The target was an EthD domain-containing protein from unclassified Gammaproteobacteria.

Target sequence: MLKLVAISAKKSEALPSNLPPDSLRLSASAEETAHLPFASMTIGSNPAVMHHSELADVGLYLVAERAMLNRPLSELSESELPGSIGIFPMVAHPDLGPSASDQHWQMQHGPLALEVHTCMTHYYQLQVLHRFSGPEWHGLALCCFATEDDLRYRFFNSAAGEKAIALDVRRFADTQNSPRRVIASVALNAQ

Starting sequence of the 64-residue minibinder: MSENSEEKREELRQELKDIMVDKLGMEEEDADAFLDAFEAQAGGDDEIAASIFADITENLRRYL

Folding the sequences together gives this model.
């Protein structure tokens, strides 16, 4: 459940295609990426990712993966991969610090997210264990859907659910310093 | 690159490896591959490597 996460400002198509085994590459769906906080993410259990500095021009993190909905990422077959993925970096609420923020995220926010995001097909919480480079993020959420339309237009099950999520996020995350989400899809899966 | 720093790095590496193998169920070879990669991030500085291992260990214990 230890994974390496490499974040780049370049879309996967602009990066070298040779990946270490057991790697998944997510690429921003948007054509224009200049205003995004990043445009691709490589995640995998092979430490050789750390030798590919071009994958990590924004940041490099060691994470613990929590599979909150569906099987762990490495156990998904090609047909089980999500169609669209919201990548949400998280900065811990300054009043809580990283440990208390992560506990709330797992124990309080996680169950609420499963109740409210009823079209979500996969949900992963990536707890940052160590930051080798890049912005001081404390976690990343992967909110996965069958289609980009589901993610964009059916993210919440109700207006009340949307409000409940927004209120709860303010309890554990620094919403001003957490980057906006990036909508991505799987660009490359190396076995 | 004092001998004390090298000994501390080695102690912290082994502590983290024991957690990775015993608590996370990693094969020893896979744990060593991660630990070698973490050391490479320290660029040969024993104090930086020790800090990396200690930070990961502290955060892993809270995760587990």
């Amino acid at each position: 459940m230890l994974k390496l996460v490499a974040i780049s400002a370049k879309k996967s198509e602009a990066l070298p295609s040779n990946l270490p085994p057991d790697s998944l590459r997510l690429s921003a769906s948007a054509e224009e990426t200049a205003h995004l906080p990043f445009a691709s993410m490589t995640i995998g259990s092979n430490p050789a990712v750390m030798h590919h500095s071009e994958l990590a021009d924004v940041g490099l993190y060691l994470v613990a993966e929590r599979a909150m909905l569906n099987r762990p990422l490495s156990e998904l077959s090609e047909s089980e991969l999500p169609g669209s993925i919201g990548i949400f970096p998280m900065v811990a609420h300054p009043d809580l610090g990283p440990s208390a923020s992560d506990q709330h995220w797992q124990m309080q926010h996680g169950p609420l997210a499963l109740e409210v995001h009823t079209c979500m097909t996969h949900y992963y919480q990536l707890q940052v264990l160590h930051r080798f480079s890049g912005p001081e993020w404390h976690g990343l959420a992967l909110c996965c859907f069958a289609t980009e339309d589901d993610l964009r237009y059916r993210f919440f099950n109700s207006a009340a659910g949307e409000k409940a999520i927004a209120l709860d996020v303010r309890r554990f995350a620094d919403t001003q310093n957490s980057p906006r989400r990036v909508i991505a899809s799987v660009a490359l899966n190396a076995q | 690159m004092s001998e004390n720093s090298e000994e501390k790095r080695e102690e912290l590496r082994q502590e983290l490896k024991d957690i990775m193998v015993d608590k996370l169920g990693m094969e020893e070879e896979d744990a060593d591959a991660f630990l070698d990669a973490f050391e490479a991030q320290a660029g040969g500085d024993d104090e930086i490597a020790a800090s990396i291992f200690a930070d990961i260990t502290e955060n892993l214990r809270r995760y587990l």

Every structure and every verdict on binding here came from computation, not from experiment.

The first design put proline in place of Glu3 in the binder, and it was expected to bind the target about as tightly as the starting template. Position 3 lay in a loop near the binder's N-terminus, where neither residue made lasting contact with the target. Proline restricts the backbone, but that apparently mattered little away from the interface. The template was unchanged.

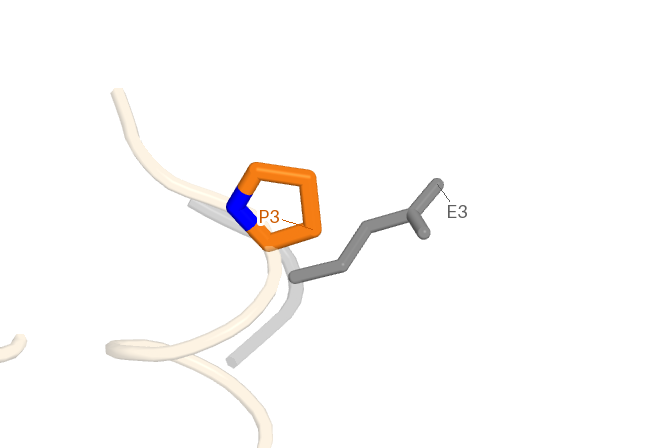
Proline in place of binder Glu3, with the old side chain in gray and the new one in orange; target residues, blue in these close-ups, are too distant to appear. Each close-up shows one of several predicted models, with close polar atoms joined by dashes; the text counts only contacts that most of the models share.

Relative to the template, tyrosine in place of Asn59 greatly weakened the predicted association. From the binder's third helix, the asparagine had hydrogen-bonded to the backbone of target Leu129 and rested against that residue. With tyrosine, no reliable model of the complex emerged, so its contacts could not be read. A short amide suits a close approach to a backbone, and a large ring probably did not fit there. The asparagine stayed.

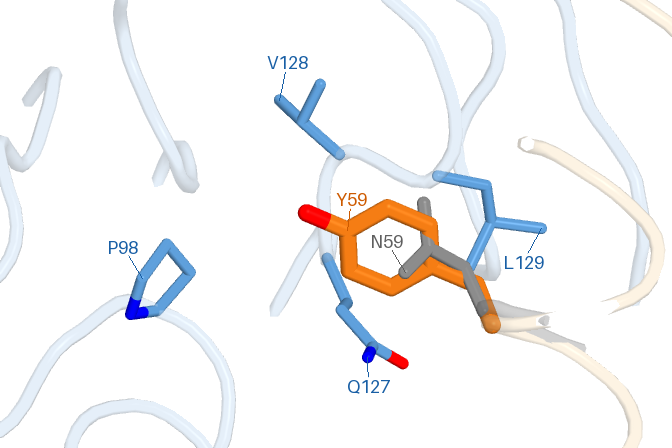
Tyrosine in place of binder Asn59, with target Pro98, Gln127, Val128 and Leu129.

Next came arginine in place of Asp55, and the prediction was sharply reduced binding. The aspartate, also in the third helix, had lain against target His130 and formed a hydrogen bond with it. Arginine only grazed His130 and Leu129, while binder Ile52 lost its contact with target Phe132. A carboxylate can accept a hydrogen bond from histidine, and the long, positively charged arginine seemed a poor stand-in. It was not kept.

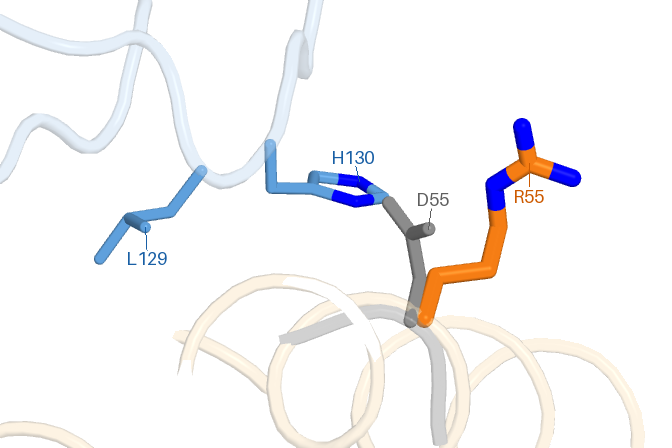
Arginine in place of binder Asp55, with target Leu129 and His130.

Within the binder's second helix, tyrosine in place of Phe34 increased the predicted affinity. Phenylalanine had nestled against target Leu4, Ser45 and Pro47. Tyrosine preserved those contacts, reached target Leu62, and made hydrogen bonds to the backbone of target Leu2 and Ser45. The two side chains differ only by a hydroxyl, so the gain plausibly came from satisfying nearby backbone groups without giving up the ring's packing. This design became the template.

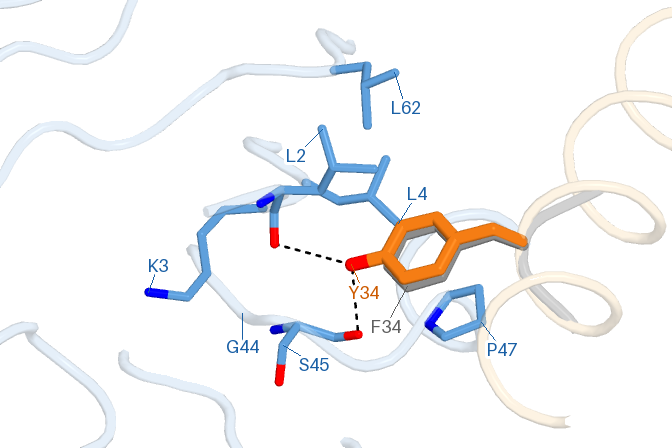
Tyrosine in place of binder Phe34, with target Leu2, Lys3, Leu4, Gly44, Ser45, Pro47 and Leu62.

The predicted outcome of glycine in place of Gln41 was a loss in binding compared with the new template. Glutamine had extended from the second helix to lie against target Met50 and Phe132, whereas glycine made no persistent contact. Even a polar side chain can cover a hydrophobic surface with its methylene groups. Removing that cover, along with glycine's tendency to loosen a helix, probably explained the loss. Gln41 was retained.

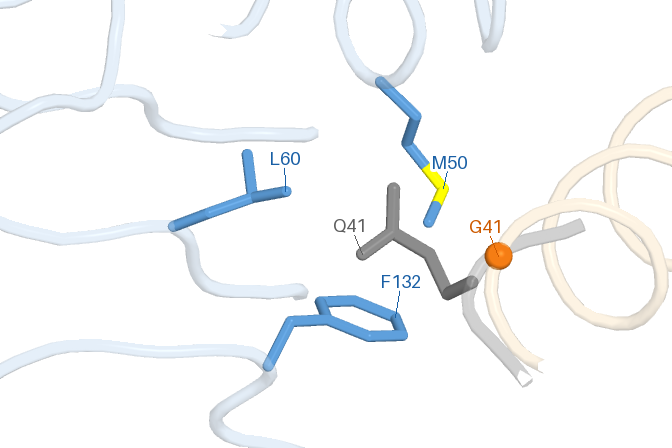
Glycine in place of binder Gln41, with target Met50, Leu60 and Phe132.

One would have expected the design with leucine in place of Ala37 to bind far more weakly than the template. The alanine, in the second helix, had only brushed target Pro47 and Met50. Leucine pressed against both and against target His51, but binder Ile52 lost touch with target Phe132. The larger side chain may have propped the two proteins apart, gaining local contact at the expense of the overall fit. The substitution was dropped.

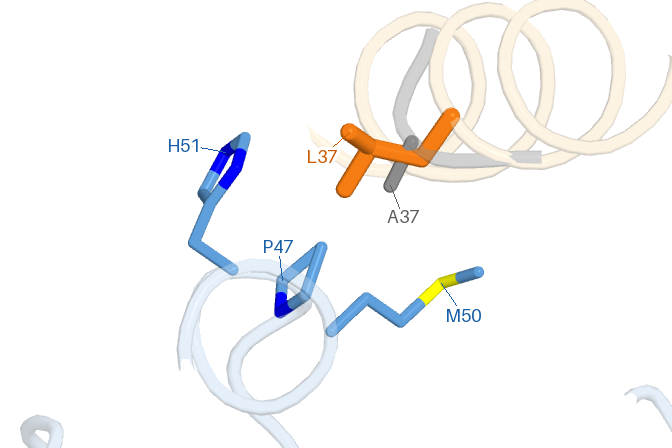
Leucine in place of binder Ala37, with target Pro47, Met50 and His51.

Leucine in place of binder Arg62 left the predicted association much as it was in the template. Near the end of the third helix, the arginine had leaned on target Ser99, which leucine scarcely reached. Neither that contact nor the positive charge appeared to contribute much. With nothing gained, the template kept its arginine.

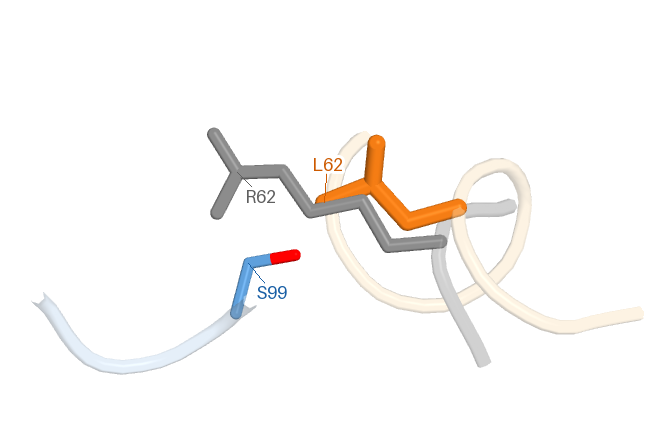
Leucine in place of binder Arg62, with target Ser99.

For proline in place of Glu28, the prediction was essentially no effect on binding. Neither residue engaged the target from this position in the binder's second helix. Proline often disrupts helices, but it is usually tolerated in the first turn, which may have been the case here. The template stood.

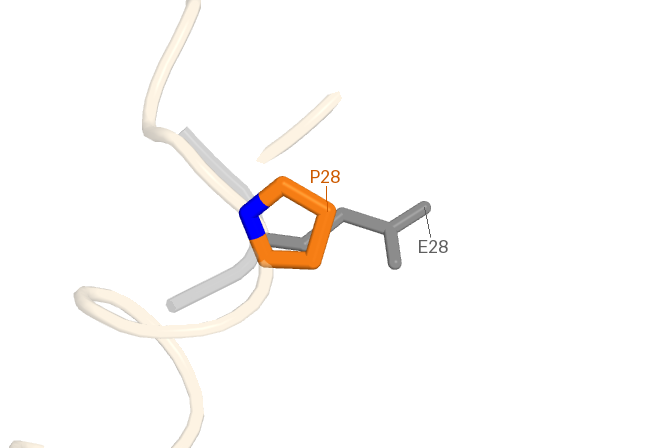
Proline in place of binder Glu28, with no target residue near enough to be drawn.

Valine in place of Ala37 decreased the binder's predicted affinity. Like leucine, it turned the alanine's light touch into packing against target Pro47, Met50 and His51, and again binder Ile52 came away from target Phe132. The penalty was smaller than with leucine, as would be expected if the trouble was bulk in a narrow space. Alanine remained in the template.

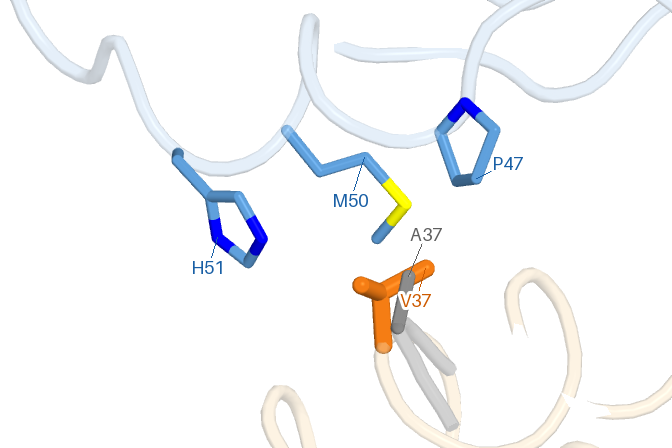
Valine in place of binder Ala37, with target Pro47, Met50 and His51.

With isoleucine in place of Phe38, the modelled result was poorer engagement of the target. From the second helix, the phenylalanine had spanned a hydrophobic patch formed by target Met50, Leu62 and Phe132. Isoleucine held on to Met50 and Phe132 but lost Leu62. Being hydrophobic was apparently not enough, and the reach and flat face of the ring probably filled the patch better. Phe38 was kept.

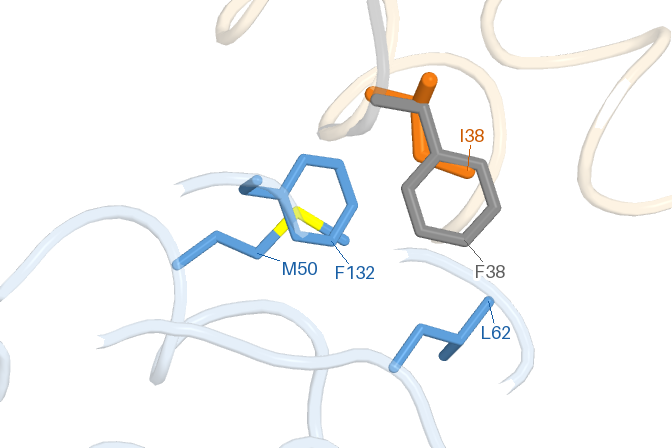
Isoleucine in place of binder Phe38, with target Met50, Leu62 and Phe132.

The design with leucine in place of Ile56 was expected to bind much more weakly than the template. The isoleucine, in the third helix, had sat against target Leu62 and His130. Leucine touched both and added target Leu129, while binder Tyr63 shifted from target Ala64 and Arg66 to Asp102. These contacts did not readily explain so large a loss. The two isomers branch at different carbons, and that difference in shape may have changed how the helix was seated. The isoleucine stayed.

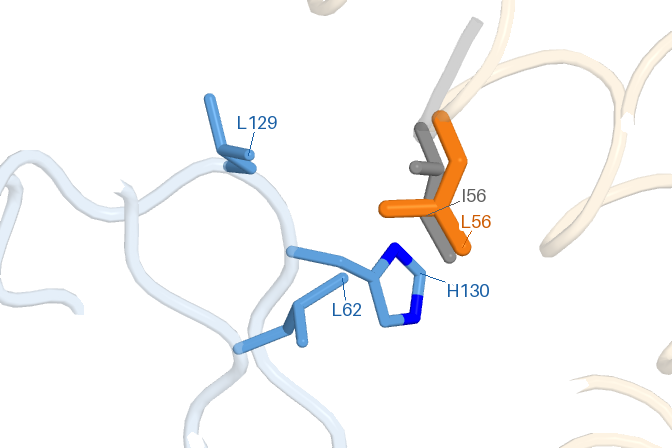
Leucine in place of binder Ile56, with target Leu62, Leu129 and His130.

Compared with the template, histidine in place of Asn59 severely weakened the computed association. Yet histidine reproduced both the asparagine's hydrogen bond to the backbone of target Leu129 and its packing on that residue, so the contacts offered no explanation. Taken with the tyrosine design, the result suggested that this position accommodated a small amide much better than a ring. Asn59 was again retained.

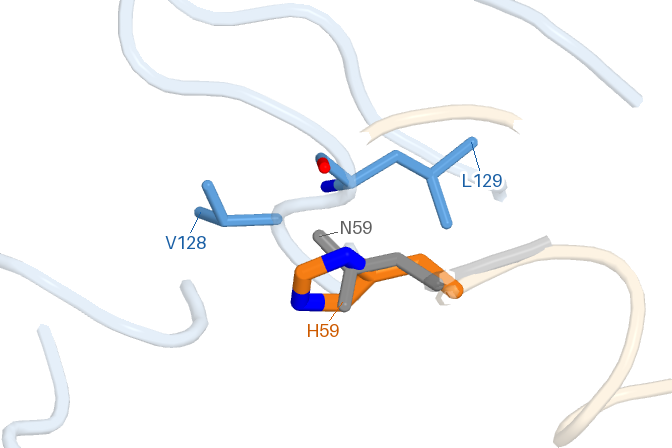
Histidine in place of binder Asn59, with target Val128 and Leu129.

Asparagine in place of Tyr34 drew a prediction of greatly reduced binding. The tyrosine had combined hydrogen bonds to the backbone of target Leu2 and Ser45 with packing against target Leu4, Ser45, Pro47 and Leu62. The asparagine design gave no trustworthy bound arrangement. Since phenylalanine had supported a complex without any hydroxyl, the ring was probably the foundation of this site, and a short polar group could not replace it. Tyr34 remained.

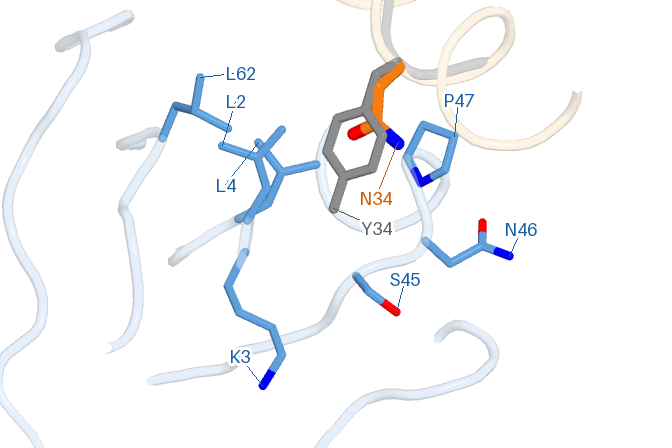
Asparagine in place of binder Tyr34, with target Leu2, Lys3, Leu4, Ser45, Asn46, Pro47 and Leu62.

In the binder's third helix, phenylalanine in place of Leu60 lowered the predicted affinity. The leucine had rested on target Leu129. Phenylalanine kept that contact and also reached target Leu2, as did binder Tyr34. However, binder Leu24, in the first helix, lost its own contact with Leu2, and binder Tyr63 left target Ala64 and Arg66. The ring seemed to crowd its neighbours, and it was not carried forward.

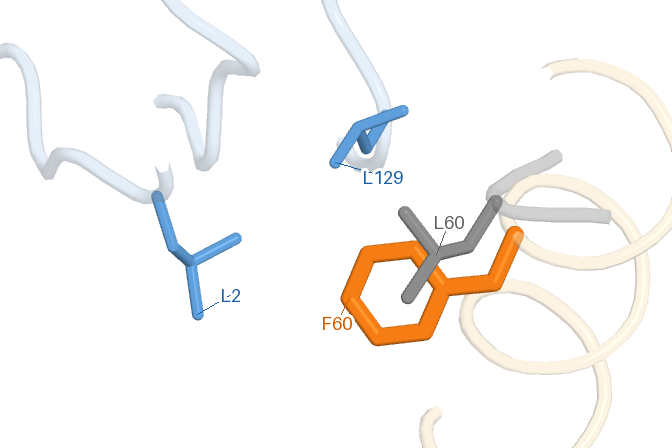
Phenylalanine in place of binder Leu60, with target Leu2 and Leu129.

The predicted outcome of isoleucine in place of Tyr63 was an improvement in binding. At the end of the third helix, the template's tyrosine had lain against target Ala64 and Arg66. Isoleucine gave up both and settled against target Met1. A compact aliphatic side chain is a good match for methionine, and it may have fitted this edge more easily than the bulky ring. The gain also suggested that the tyrosine's contacts had been dispensable. This design became the template, carrying both Tyr34 and Ile63.

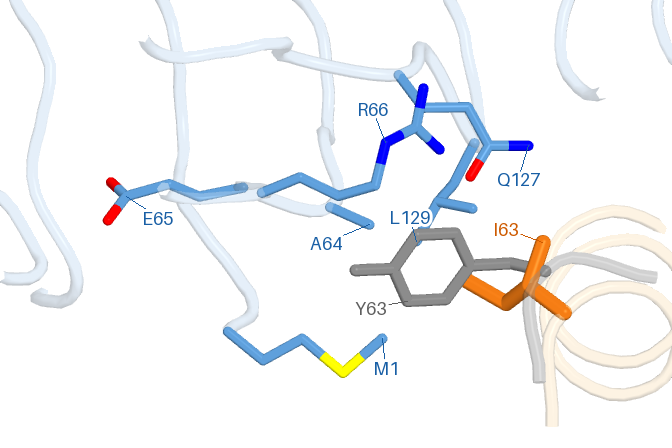
Isoleucine in place of binder Tyr63, with target Met1, Ala64, Glu65, Arg66, Gln127 and Leu129.

One would have expected the design with arginine in place of Ala33 to bind about as tightly as this template. The alanine, in the second helix, had made only glancing contact with target Pro47. Arginine packed against that proline and hydrogen-bonded to target Asn46, while binder Ala37 lost the contact it made with target Met50 in the template. The gains and the loss may have cancelled, or the new bond may have been worth little in competition with water. The substitution was not adopted.

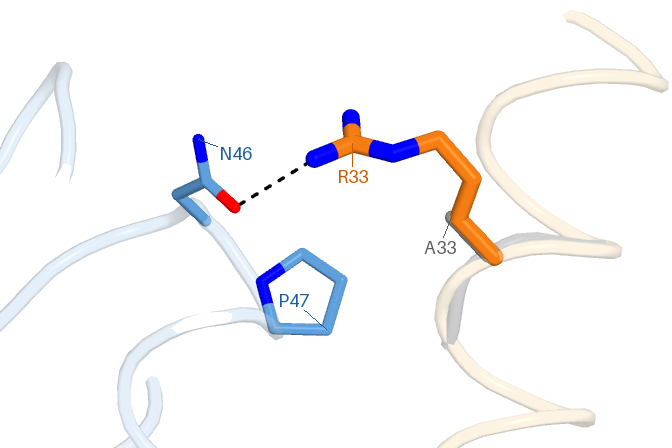
Arginine in place of binder Ala33, with target Asn46 and Pro47.

Relative to the template, glutamate in place of binder Leu60 weakened the predicted association drastically. Where leucine had packed against target Leu129, glutamate hardly met it, and binder Ala37 lost its contact with target Met50. A charged group is costly to shield from water beside a hydrophobic residue. Together with the phenylalanine design, this suggested that the position needed a nonpolar side chain of moderate size. Leucine was kept.

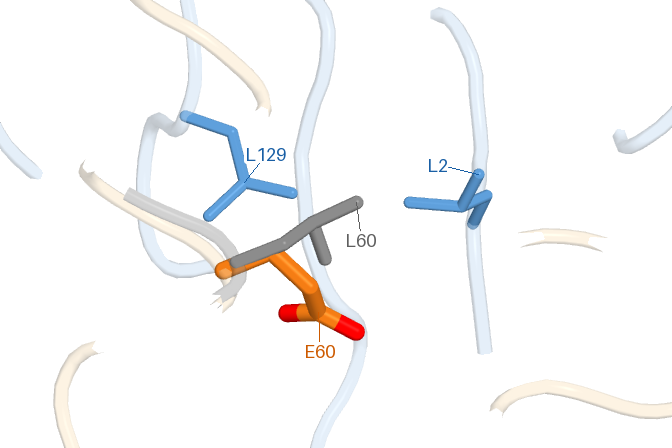
Glutamate in place of binder Leu60, with target Leu2 and Leu129.

The best design overall therefore had tyrosine in place of Phe34 and isoleucine in place of Tyr63. It was predicted to bind far better than the starting design, with a confidently modelled interface.

Final sequence: MSENSEEKREELRQELKDIMVDKLGMEEEDADAYLDAFEAQAGGDDEIAASIFADITENLRRIL

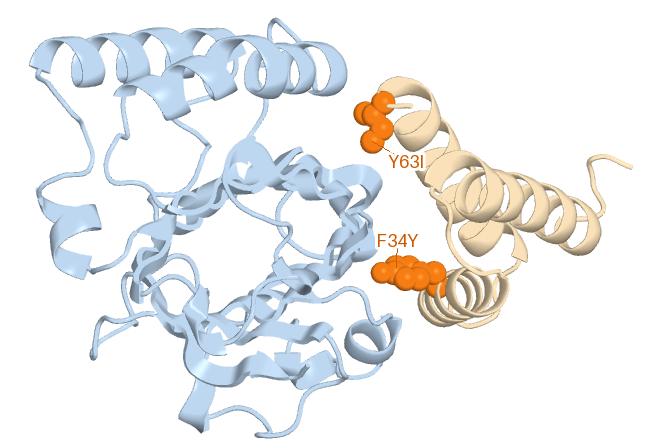
The whole final complex, with the target in pale blue, the binder in pale orange, and the side chains that differ from the start as orange spheres.

For this target, the predictions favored closely fitted side chains on the binder's second and third helices. On the second helix, position 34 did best with tyrosine, whose ring lay against target Leu4, Ser45 and Pro47 and whose hydrogen bond to the Ser45 backbone persisted in the final model. Phenylalanine at 38 and glutamine at 41 were preferred for covering target Met50 and Phe132, and position 37 did best as a small alanine.

On the third helix, the favored polar residues were aspartate at 55 for target His130 and asparagine at 59 for the backbone of target Leu129. The favored nonpolar ones were isoleucine at 56 against target Leu62 and His130, leucine at 60 against target Leu129, and isoleucine at 63 against target Met1. Binder Leu24 and Ile52 also contributed hydrophobic contacts but were never varied, while positions 3, 28, 33 and 62 tolerated the substitutions tried.

The predictions argued against extra bulk at binder positions 37, 59 and 60, smaller side chains at 34, 38 and 41, charge reversal at 55, a negative charge at 60, and even the isomer leucine at 56. They favored new contacts only where the rest of the interface could stay well seated.